# Sequence changes in a nanobody designed against an Mrr-like N-terminal domain

The target was a bacterial restriction system protein, Mrr-like N-terminal domain-containing protein; the sequence shown may be one domain of it.

Target: MAVPNFQEFFWPLLELASDGQEHTLTEAAEVVARRFGLTEAERNEPLPSGKQTRFWNRLSWARTYLQKAQLLASAGRARFRITERGRKVLEEHPPALDVSYLLE

Starting nanobody, numbered sequentially along the chain: QVQLVESGGGLVQPGGSLRLSCAASGSISSMNITGWYRQAPGEQRESVASMIEGIKAFYADSVKGRFTISRDNAKNTVALQMNSLKPEDTAVYYCHAARFPDDDPIAYWGQGTQVTVSS

The two are predicted to dock like this:
């Protein structure tokens, strides 16, 4: 199975942060990879540049979009935490949490 | 390769206004995220305003209602209108843009422009 589109990581990231604690992207990567059943080949697939993996890149962008949309907040260098708006989104449980949803 | 250059910073009295501009050397319309960050001495850089997909703007609570981000695709610029300025807004302001192609995403930062609000 290919690495999911970065939008597929929005909900898992919010769920990880639902405990209200600070999390790192490294921690999130382990949780999310397990959740999607990613193989070693998928987790380690490099981007064309060779500077990082497709999985890490897409997970990083998912975190960034959630932060810009104020569902996550930065909690210091490389750490993030859920916001009140993020908690409300979890409670609403929209049919899809994607870029279109963030633009509404 | 895109270069971002900020302008419009300066010294202003409390209650005053400034308009920051960010000129891009490449197409700004292709950027998934554009925005403004600021950093005060001894503090971490923080997001002030951002636009996702050039459509939806988001603001930090501390500036909401006072600051407005806009993007002019024809002039290839991103602007930040700052009204009702407070001493707490004193910081270096950085333009930021990023795009997320199917390849490596690329993020760009300006060099920053100083805004000082002093009575």
């Amino acid at each position: 199975m290919a690495v999911p589109n970065f939008q597929e990581f929005f909900w898992p990231l919010l769920e990880l942060a639902s405990d209200g604690q600070e999390h790192t992207l490294t921690e999130a990567a382990e949780v999310v990879a397990r959740r999607f059943g990613l193989t070693e080949a998928e987790r380690n697939e490099p981007l064309p540049s060779g500077k990082q993996t497709r999985f890490w890149n897409r997970l990083s962008w998912a975190r960034t979009y959630l932060q810009k949309a104020q569902l996550l907040a930065s909690a210091g260098r490389a750490r993030f935490r859920i916001t009140e708006r993020g908690r409300k989104v979890l409670e609403e449980h929209p049919p899809a949490l994607d870029v279109s949803y963030l633009l509404e | 390769q895109v270069q971002l250059v900020e302008s419009g910073g300066g010294l202003v009295q409390p209650g005053g206004s400034l308009r920051l501009s960010c000129a891009a050397s490449g197409s700004i319309s292709s950027m998934n995220i554009t925005g403004w960050y600021r950093q005060a001495p001894g503090e971490q850089r923080e997001s002030v305003a951002s636009m996702i997909e050039g459509i939806k703007a988001f603001y930090a609570d501390s500036v909401k209602g006072r600051f407005t981000i806009s993007r002019d695709n024809a002039k290839n610029t991103v602007a930040l209108q700052m009204n009702s300025l407070k001493p707490e807004d004193t910081a270096v302001y950085y333009c930021h843009a990023a795009r997320f192609p199917d390849d490596d995403p690329i993020a760009y930062w300006g060099q920053g422009t100083q805004v000082t609000v002093s009575s």

All structures and binding outcomes described here came from computation rather than measurement.

(1) The first mutant combined I52M, K56L and D102K. In the binder's CDR2, I52 had rested against target Y65, K68, A69 and L103, while K56 had touched target L103 and hydrogen-bonded to the backbone of target E104. D102, in CDR3, had only grazed target L47 and R54. Computed binding went down, and the starting design remained the running best. The mutant could not be placed reliably on the target, and no single change could be blamed.

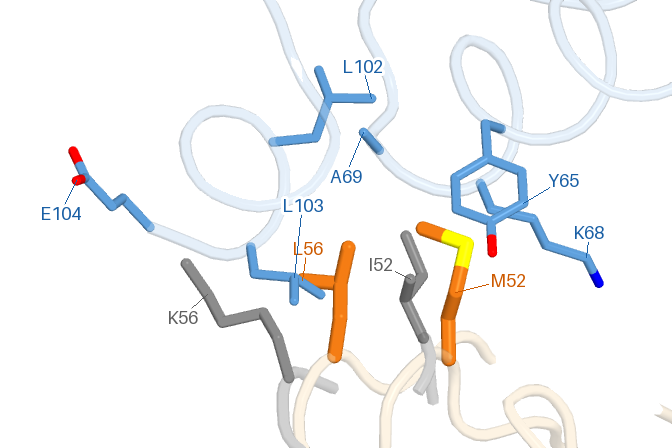
I52M and K56L near target Y65, K68, A69, L103 and E104, with old side chains in gray, new ones in orange and target residues in blue. In every panel, a dashed line is a polar contact in that particular model; the description keeps to bonds found in a majority of the models.

(2) F58Q, H96Q and D104Q were made together. Binder F58 had lain against target K68, A69 and Q70, H96 had brushed target K68, and D104 had hydrogen-bonded to target S49. This mutant came out behind in the prediction, with no dependable binding position. Losing the broad aromatic face of F58 may have mattered, though the changes were not separated.

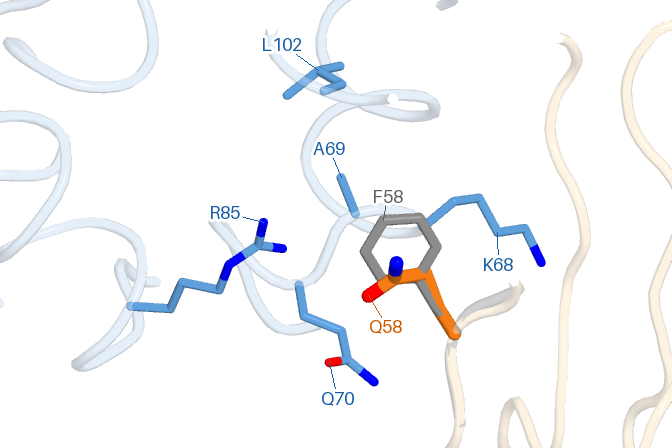
F58Q, laid onto the earlier design's pose, with target K68, A69 and Q70.

(3) I52V, K56I and D104V altered the binder residues that had met target Y65, K68, A69 and L103 (I52), target L103 and E104 (K56), and target S49 (D104). By the model, the mutant was less likely to bind, and its placement was uncertain. Valine is shorter than isoleucine, and the other two replacements cannot form side-chain hydrogen bonds, so any of the three could have contributed.

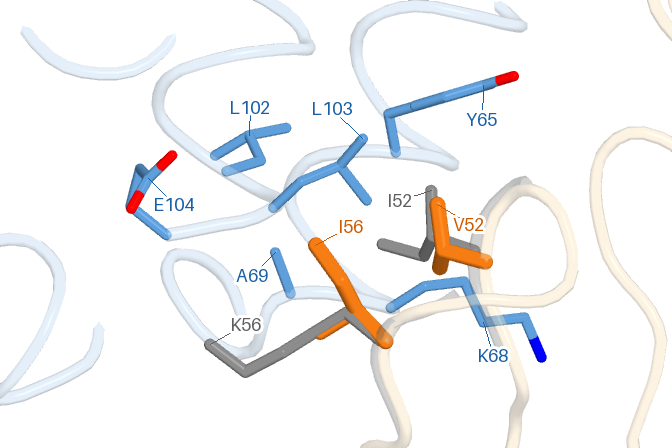
I52V and K56I, laid onto the earlier design's pose, with target Y65, K68, A69, L103 and E104.

(4) K56V was tested alone. Besides contacting target L103 and the E104 backbone, the binder's lysine had sat near the like charge of target R85. Computed binding fell, and no clear arrangement of the complex emerged. The lysine's reach and hydrogen bond were probably worth more than any relief from repulsion.

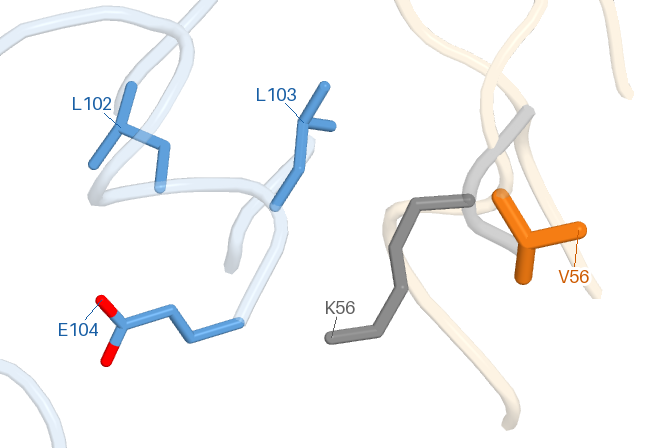
K56V beside target L102, L103 and E104.

(5) D102W replaced the CDR3 aspartate that had made only glancing contact with target L47 and R54. The mutant was less likely to bind, by the model, and had no well-defined position. The old contacts did little to explain this, although a large hydrophobic ring may have suited the loop poorly.

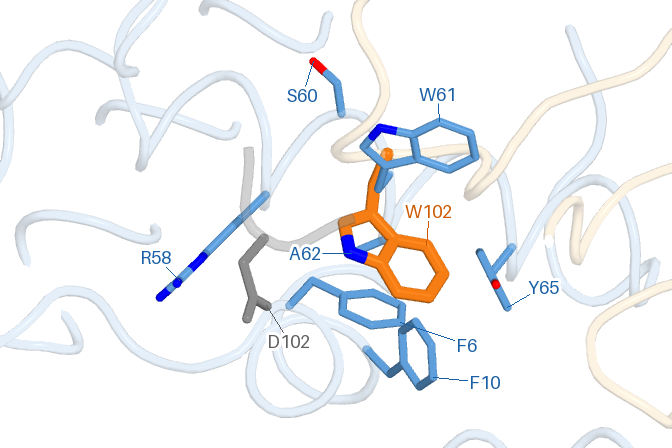
D102W, laid onto the earlier design's pose, with target F6, R58, W61 and Y65.

(6) K56F put an aromatic ring in place of the binder lysine that had met target L103 and the E104 backbone. It came out behind in the prediction and could not be positioned with confidence. As with valine, a nonpolar side chain apparently could not substitute for one that also donated a hydrogen bond.

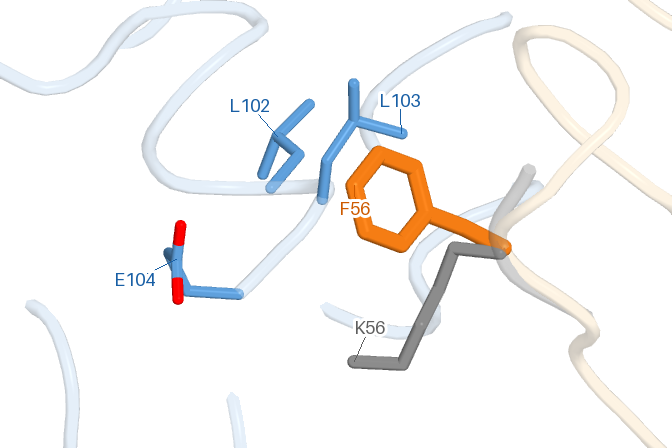
K56F, laid onto the earlier design's pose, with target L102, L103 and E104.

(7) D104E lengthened the CDR3 acid that had hydrogen-bonded to target S49. Computed binding went up, and this mutant became the running best. The glutamate kept that bond, added one to the S49 backbone, and settled against target L47 and S49. Its extra methylene probably helped it reach this target loop in the CDR3 conformation of the time.

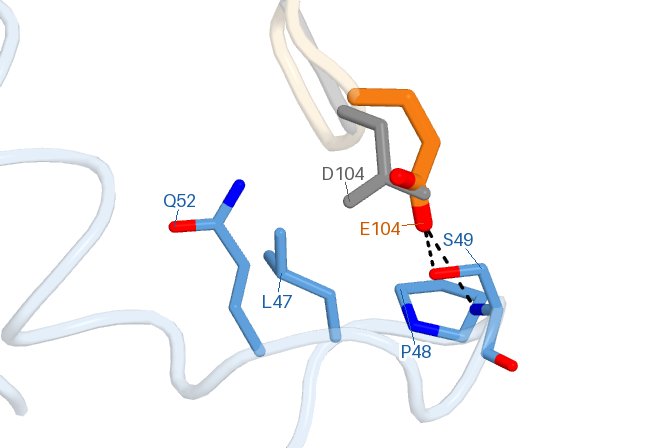
D104E with target L47, P48, S49 and Q52.

(8) P105R replaced a CDR3 proline that had sat against target N57 and W61. The mutant came out far behind in the prediction and was dropped. The arginine touched W61 but not N57. Binder D103 gained a salt bridge with target R58 but left target P48, and binder E104 no longer rested on target S49. The proline may have been holding this version of the loop in shape.

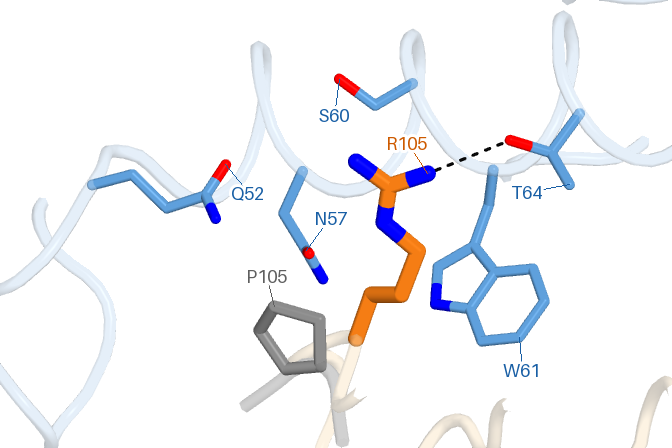
P105R with target N57, S60, W61 and T64.

(9) F58R exchanged the CDR2 ring that had covered target K68, A69 and Q70 for a positive side chain. Computed binding dropped sharply, and the model found no convincing placement. The change probably removed useful packing while bringing a like charge toward target K68.

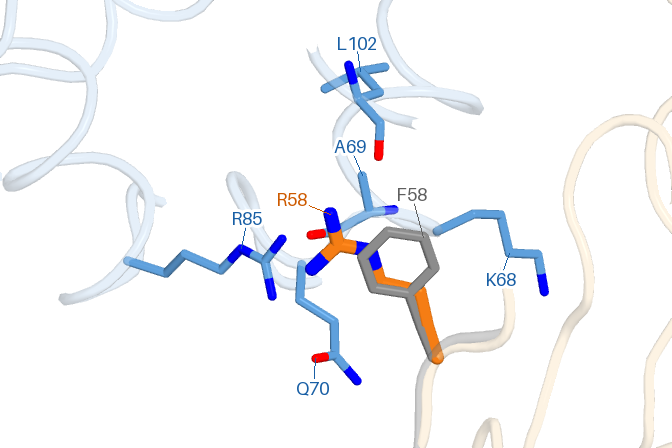
F58R, laid onto the earlier design's pose, with target K68, A69, Q70 and R85.

(10) F100W enlarged the CDR3 ring that had nestled against target F6, R58 and W61. By the model, this mutant was less likely to bind. The tryptophan kept F6 and W61 but traded R58 for target Y65. Binder D103 again left target P48, while gaining a backbone hydrogen bond to target N57 and a salt bridge with target R58. The larger ring may have shifted the loop unfavorably despite those gains.

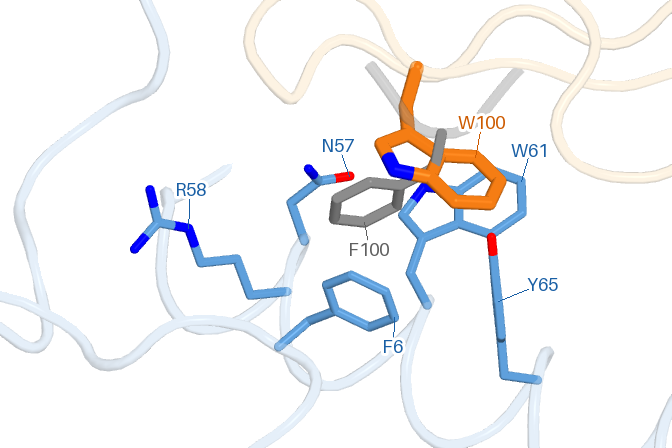
F100W among target F6, R58, W61 and Y65.

(11) K56T placed a short polar residue where the binder's lysine had contacted target L103 and the E104 backbone. Computed binding went down. The threonine still touched L103 but hydrogen-bonded to that residue's backbone instead, and binder F100 picked up target Y65. Together with the valine and phenylalanine mutants, this suggested that the position needed both length and a hydrogen-bond donor.

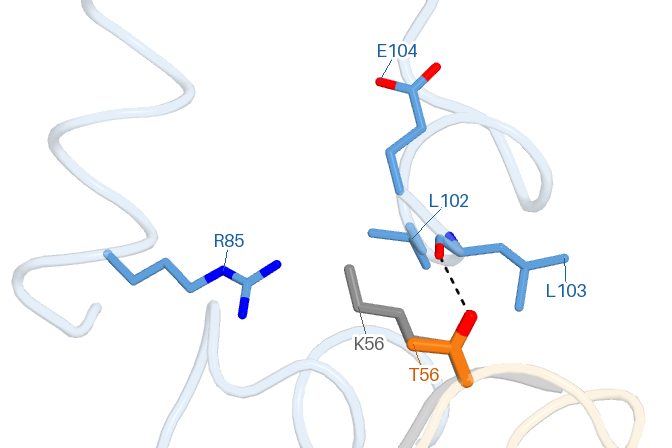
K56T with target R85, L102, L103 and E104.

(12) P101N replaced a CDR3 proline that had scarcely reached target N57. The mutant came out ahead in the prediction and became the running best, carrying D104E with it. The backbone of N101 hydrogen-bonded to target N57. The salt bridge with target R54 passed from binder D103 to D102, P105 met target L47, and binder E104 lost its bond to the target's S49 backbone. Removing the proline frees a backbone amide and relaxes the chain, which probably let the loop refit.

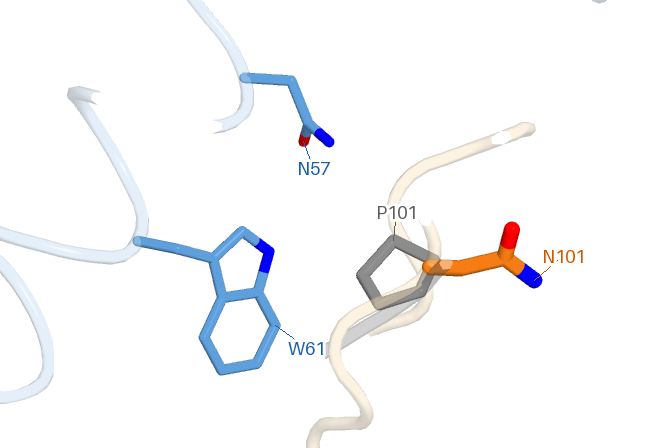
P101N beside target N57 and W61.

(13) D102N removed the charge from a binder residue that now formed salt bridges with target R54 and R58 and a backbone hydrogen bond to R54. The model rated the mutant less likely to bind, and it was set aside. The asparagine only skimmed target R54 and N57. Binder P105 moved from target L47 to W61, and binder A98 lost W61. In this loop arrangement, the acid was probably needed to engage the arginines.

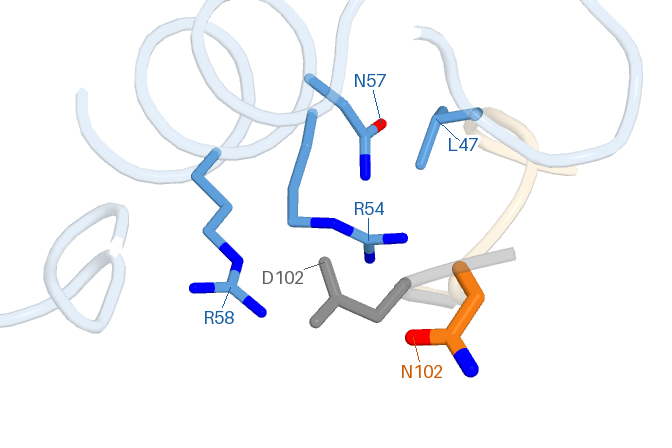
D102N with target L47, R54, N57 and R58.

(14) F100L put an aliphatic side chain in place of the binder ring that had contacted target F6, R58 and W61. Computed binding was essentially unchanged, and the running best kept F100. The leucine retained F6 and W61, though not R58. Given the tryptophan result, a moderately sized hydrophobic group seemed to matter more than aromaticity.

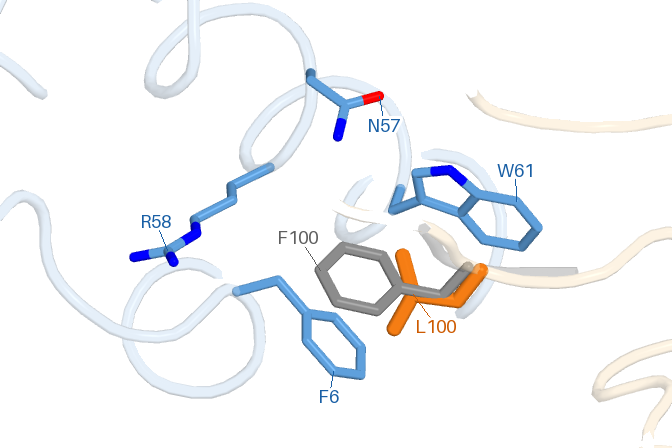
F100L among target F6, N57, R58 and W61.

(15) E104D restored the starting residue where the binder's glutamate now lay against target S49 and K51 and formed a salt bridge with K51. The mutant came out about level in the prediction, and E104 was retained. The aspartate hardly reached either residue, so those contacts seemed to count for little. The earlier advantage of glutamate may have depended on the loop shape before P101N.

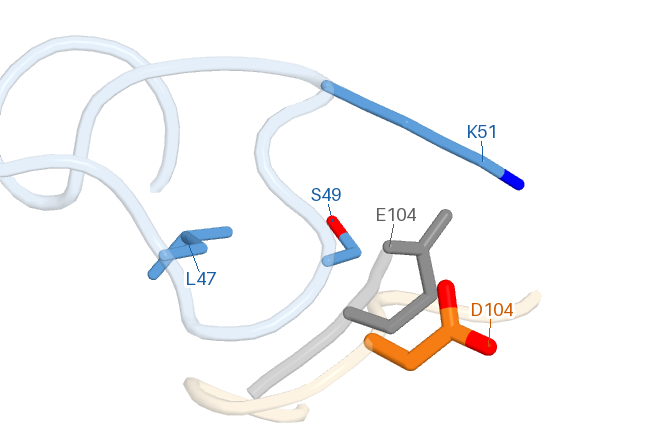
E104D near target L47, S49 and K51.

(16) N32F introduced a ring into CDR1, where the asparagine had lightly touched target W61 and Y65. The mutant was much less likely to bind, by the model. The phenylalanine found no stable partner, and hydrogen bonds were lost from binder S50 to target K68, from the binder's Y59 backbone to target Q70, and from its D102 backbone to target R54. Such scattered losses suggested that the bulk disturbed how the whole nanobody sat.

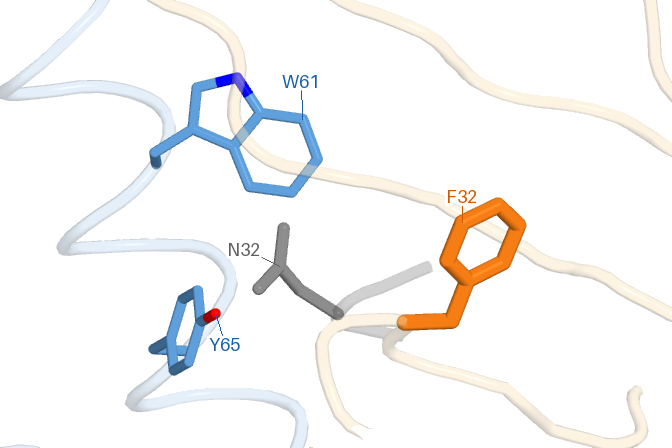
N32F near target W61 and Y65.

(17) P105R was tried again, with the binder's proline now lying against target L47 and Q52. Computed binding rose, and the mutant became the running best. The arginine leaned on target S60. Binder N32 and E53 gained packing against target Y65, to which N32 also hydrogen-bonded, while I33 and A98 lost target W61 and F100 lost target F6. Only P101N distinguished this mutant from mutant 8, so the loop refitted by that change probably accommodated the arginine better.

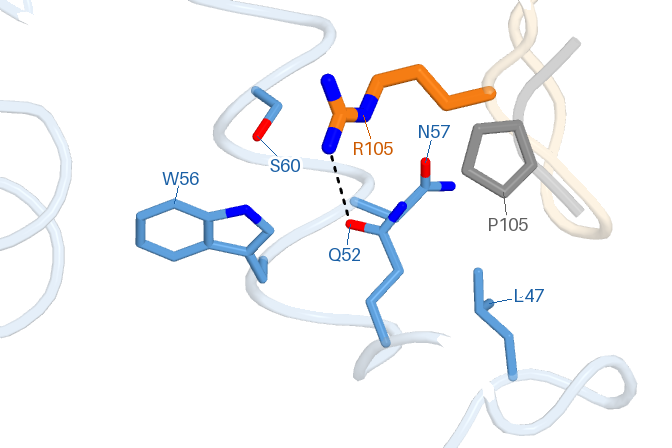
P105R with target L47, Q52, N57 and S60.

(18) I33Y, I52E and D102L were combined. Binder I33, in CDR1, had contacted target Y65 and K68, I52 had contacted those residues along with A69 and L103, and D102 had formed salt bridges with target R54 and R58. The mutant fell far behind in the prediction and had no trustworthy placement. Added bulk at 33, a charge in the hydrophobic contact at 52 and the lost acid at 102 were all plausible causes.

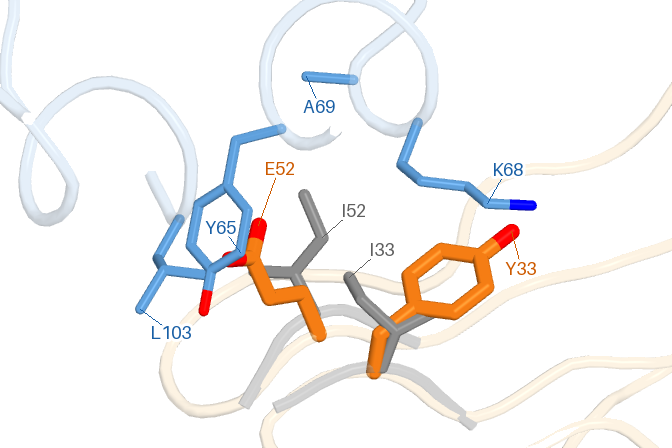
I52E and I33Y, laid onto the earlier design's pose, with target Y65, K68, A69 and L103.

(19) I52L, A98E and D102N were made together. Binder I52 had rested on target Y65, K68, A69 and L103, A98 in CDR3 had lacked a lasting contact, and D102 had paired with target R54 and R58. By the model, the mutant was more likely to bind, and it became the running best. L52 kept Y65 and K68, E98 lay against target W61, and N102 only grazed target L47 and R54. Binder N32 moved from target Y65 to W61, F100 exchanged target T64 for R58, and D103 gained a salt bridge with target R54. That neighboring acid may have compensated for D102N, unlike in mutant 13, but no single change could be credited.

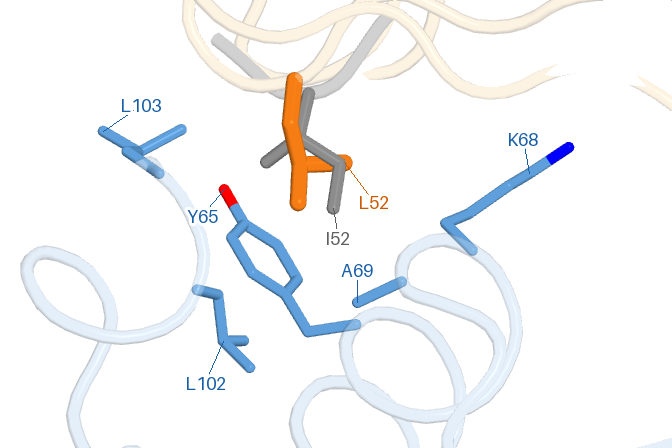
I52L with target Y65, K68, A69 and L103.

Mutant 19 was the best design overall and came out far ahead of the start in the prediction, with a confidently modelled interface. It carried I52L, A98E, P101N, D102N, D104E and P105R.

Final nanobody: QVQLVESGGGLVQPGGSLRLSCAASGSISSMNITGWYRQAPGEQRESVASMLEGIKAFYADSVKGRFTISRDNAKNTVALQMNSLKPEDTAVYYCHAERFNNDERIAYWGQGTQVTVSS

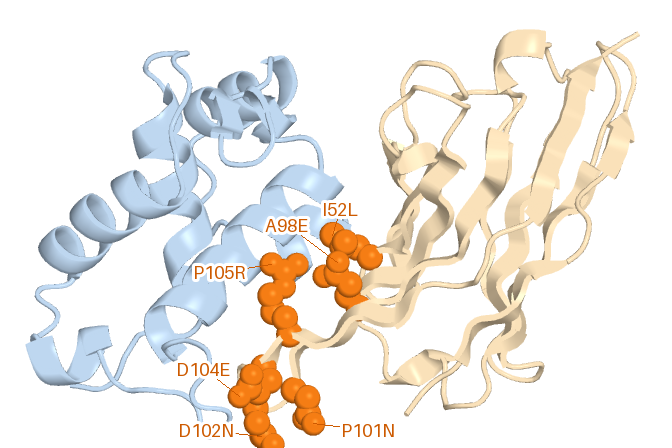
The final complex, with the target in pale blue, the binder in pale orange and side chains that differ from the start as orange spheres.

The predictions favored a binder that covered the target's helical W61, Y65 and K68 with moderately sized hydrophobic side chains: isoleucine at 33, leucine or isoleucine at 52, and phenylalanine or leucine at 100. Binder F58 extended this packing over target K68, A69 and Q70. Around it, hydrogen bonds ran from binder Y37 and S50 to target K68, from E53 to target Y65, and from the Y59 backbone to target Q70. Lysine at 56, which reached the target's E104 backbone, fared better than every replacement tried.

In CDR3, the predictions favored an acid at 102 or 103 facing target R54 and R58, and glutamate at 104 near target S49, although aspartate did about as well after P101N. Arginine at 105, which in the final design hydrogen-bonded to target S60 and T64, helped only once asparagine had replaced P101. They disfavored large rings at binder positions 32 and 102, tryptophan at 100, arginine at 58, and short or nonpolar residues at 56.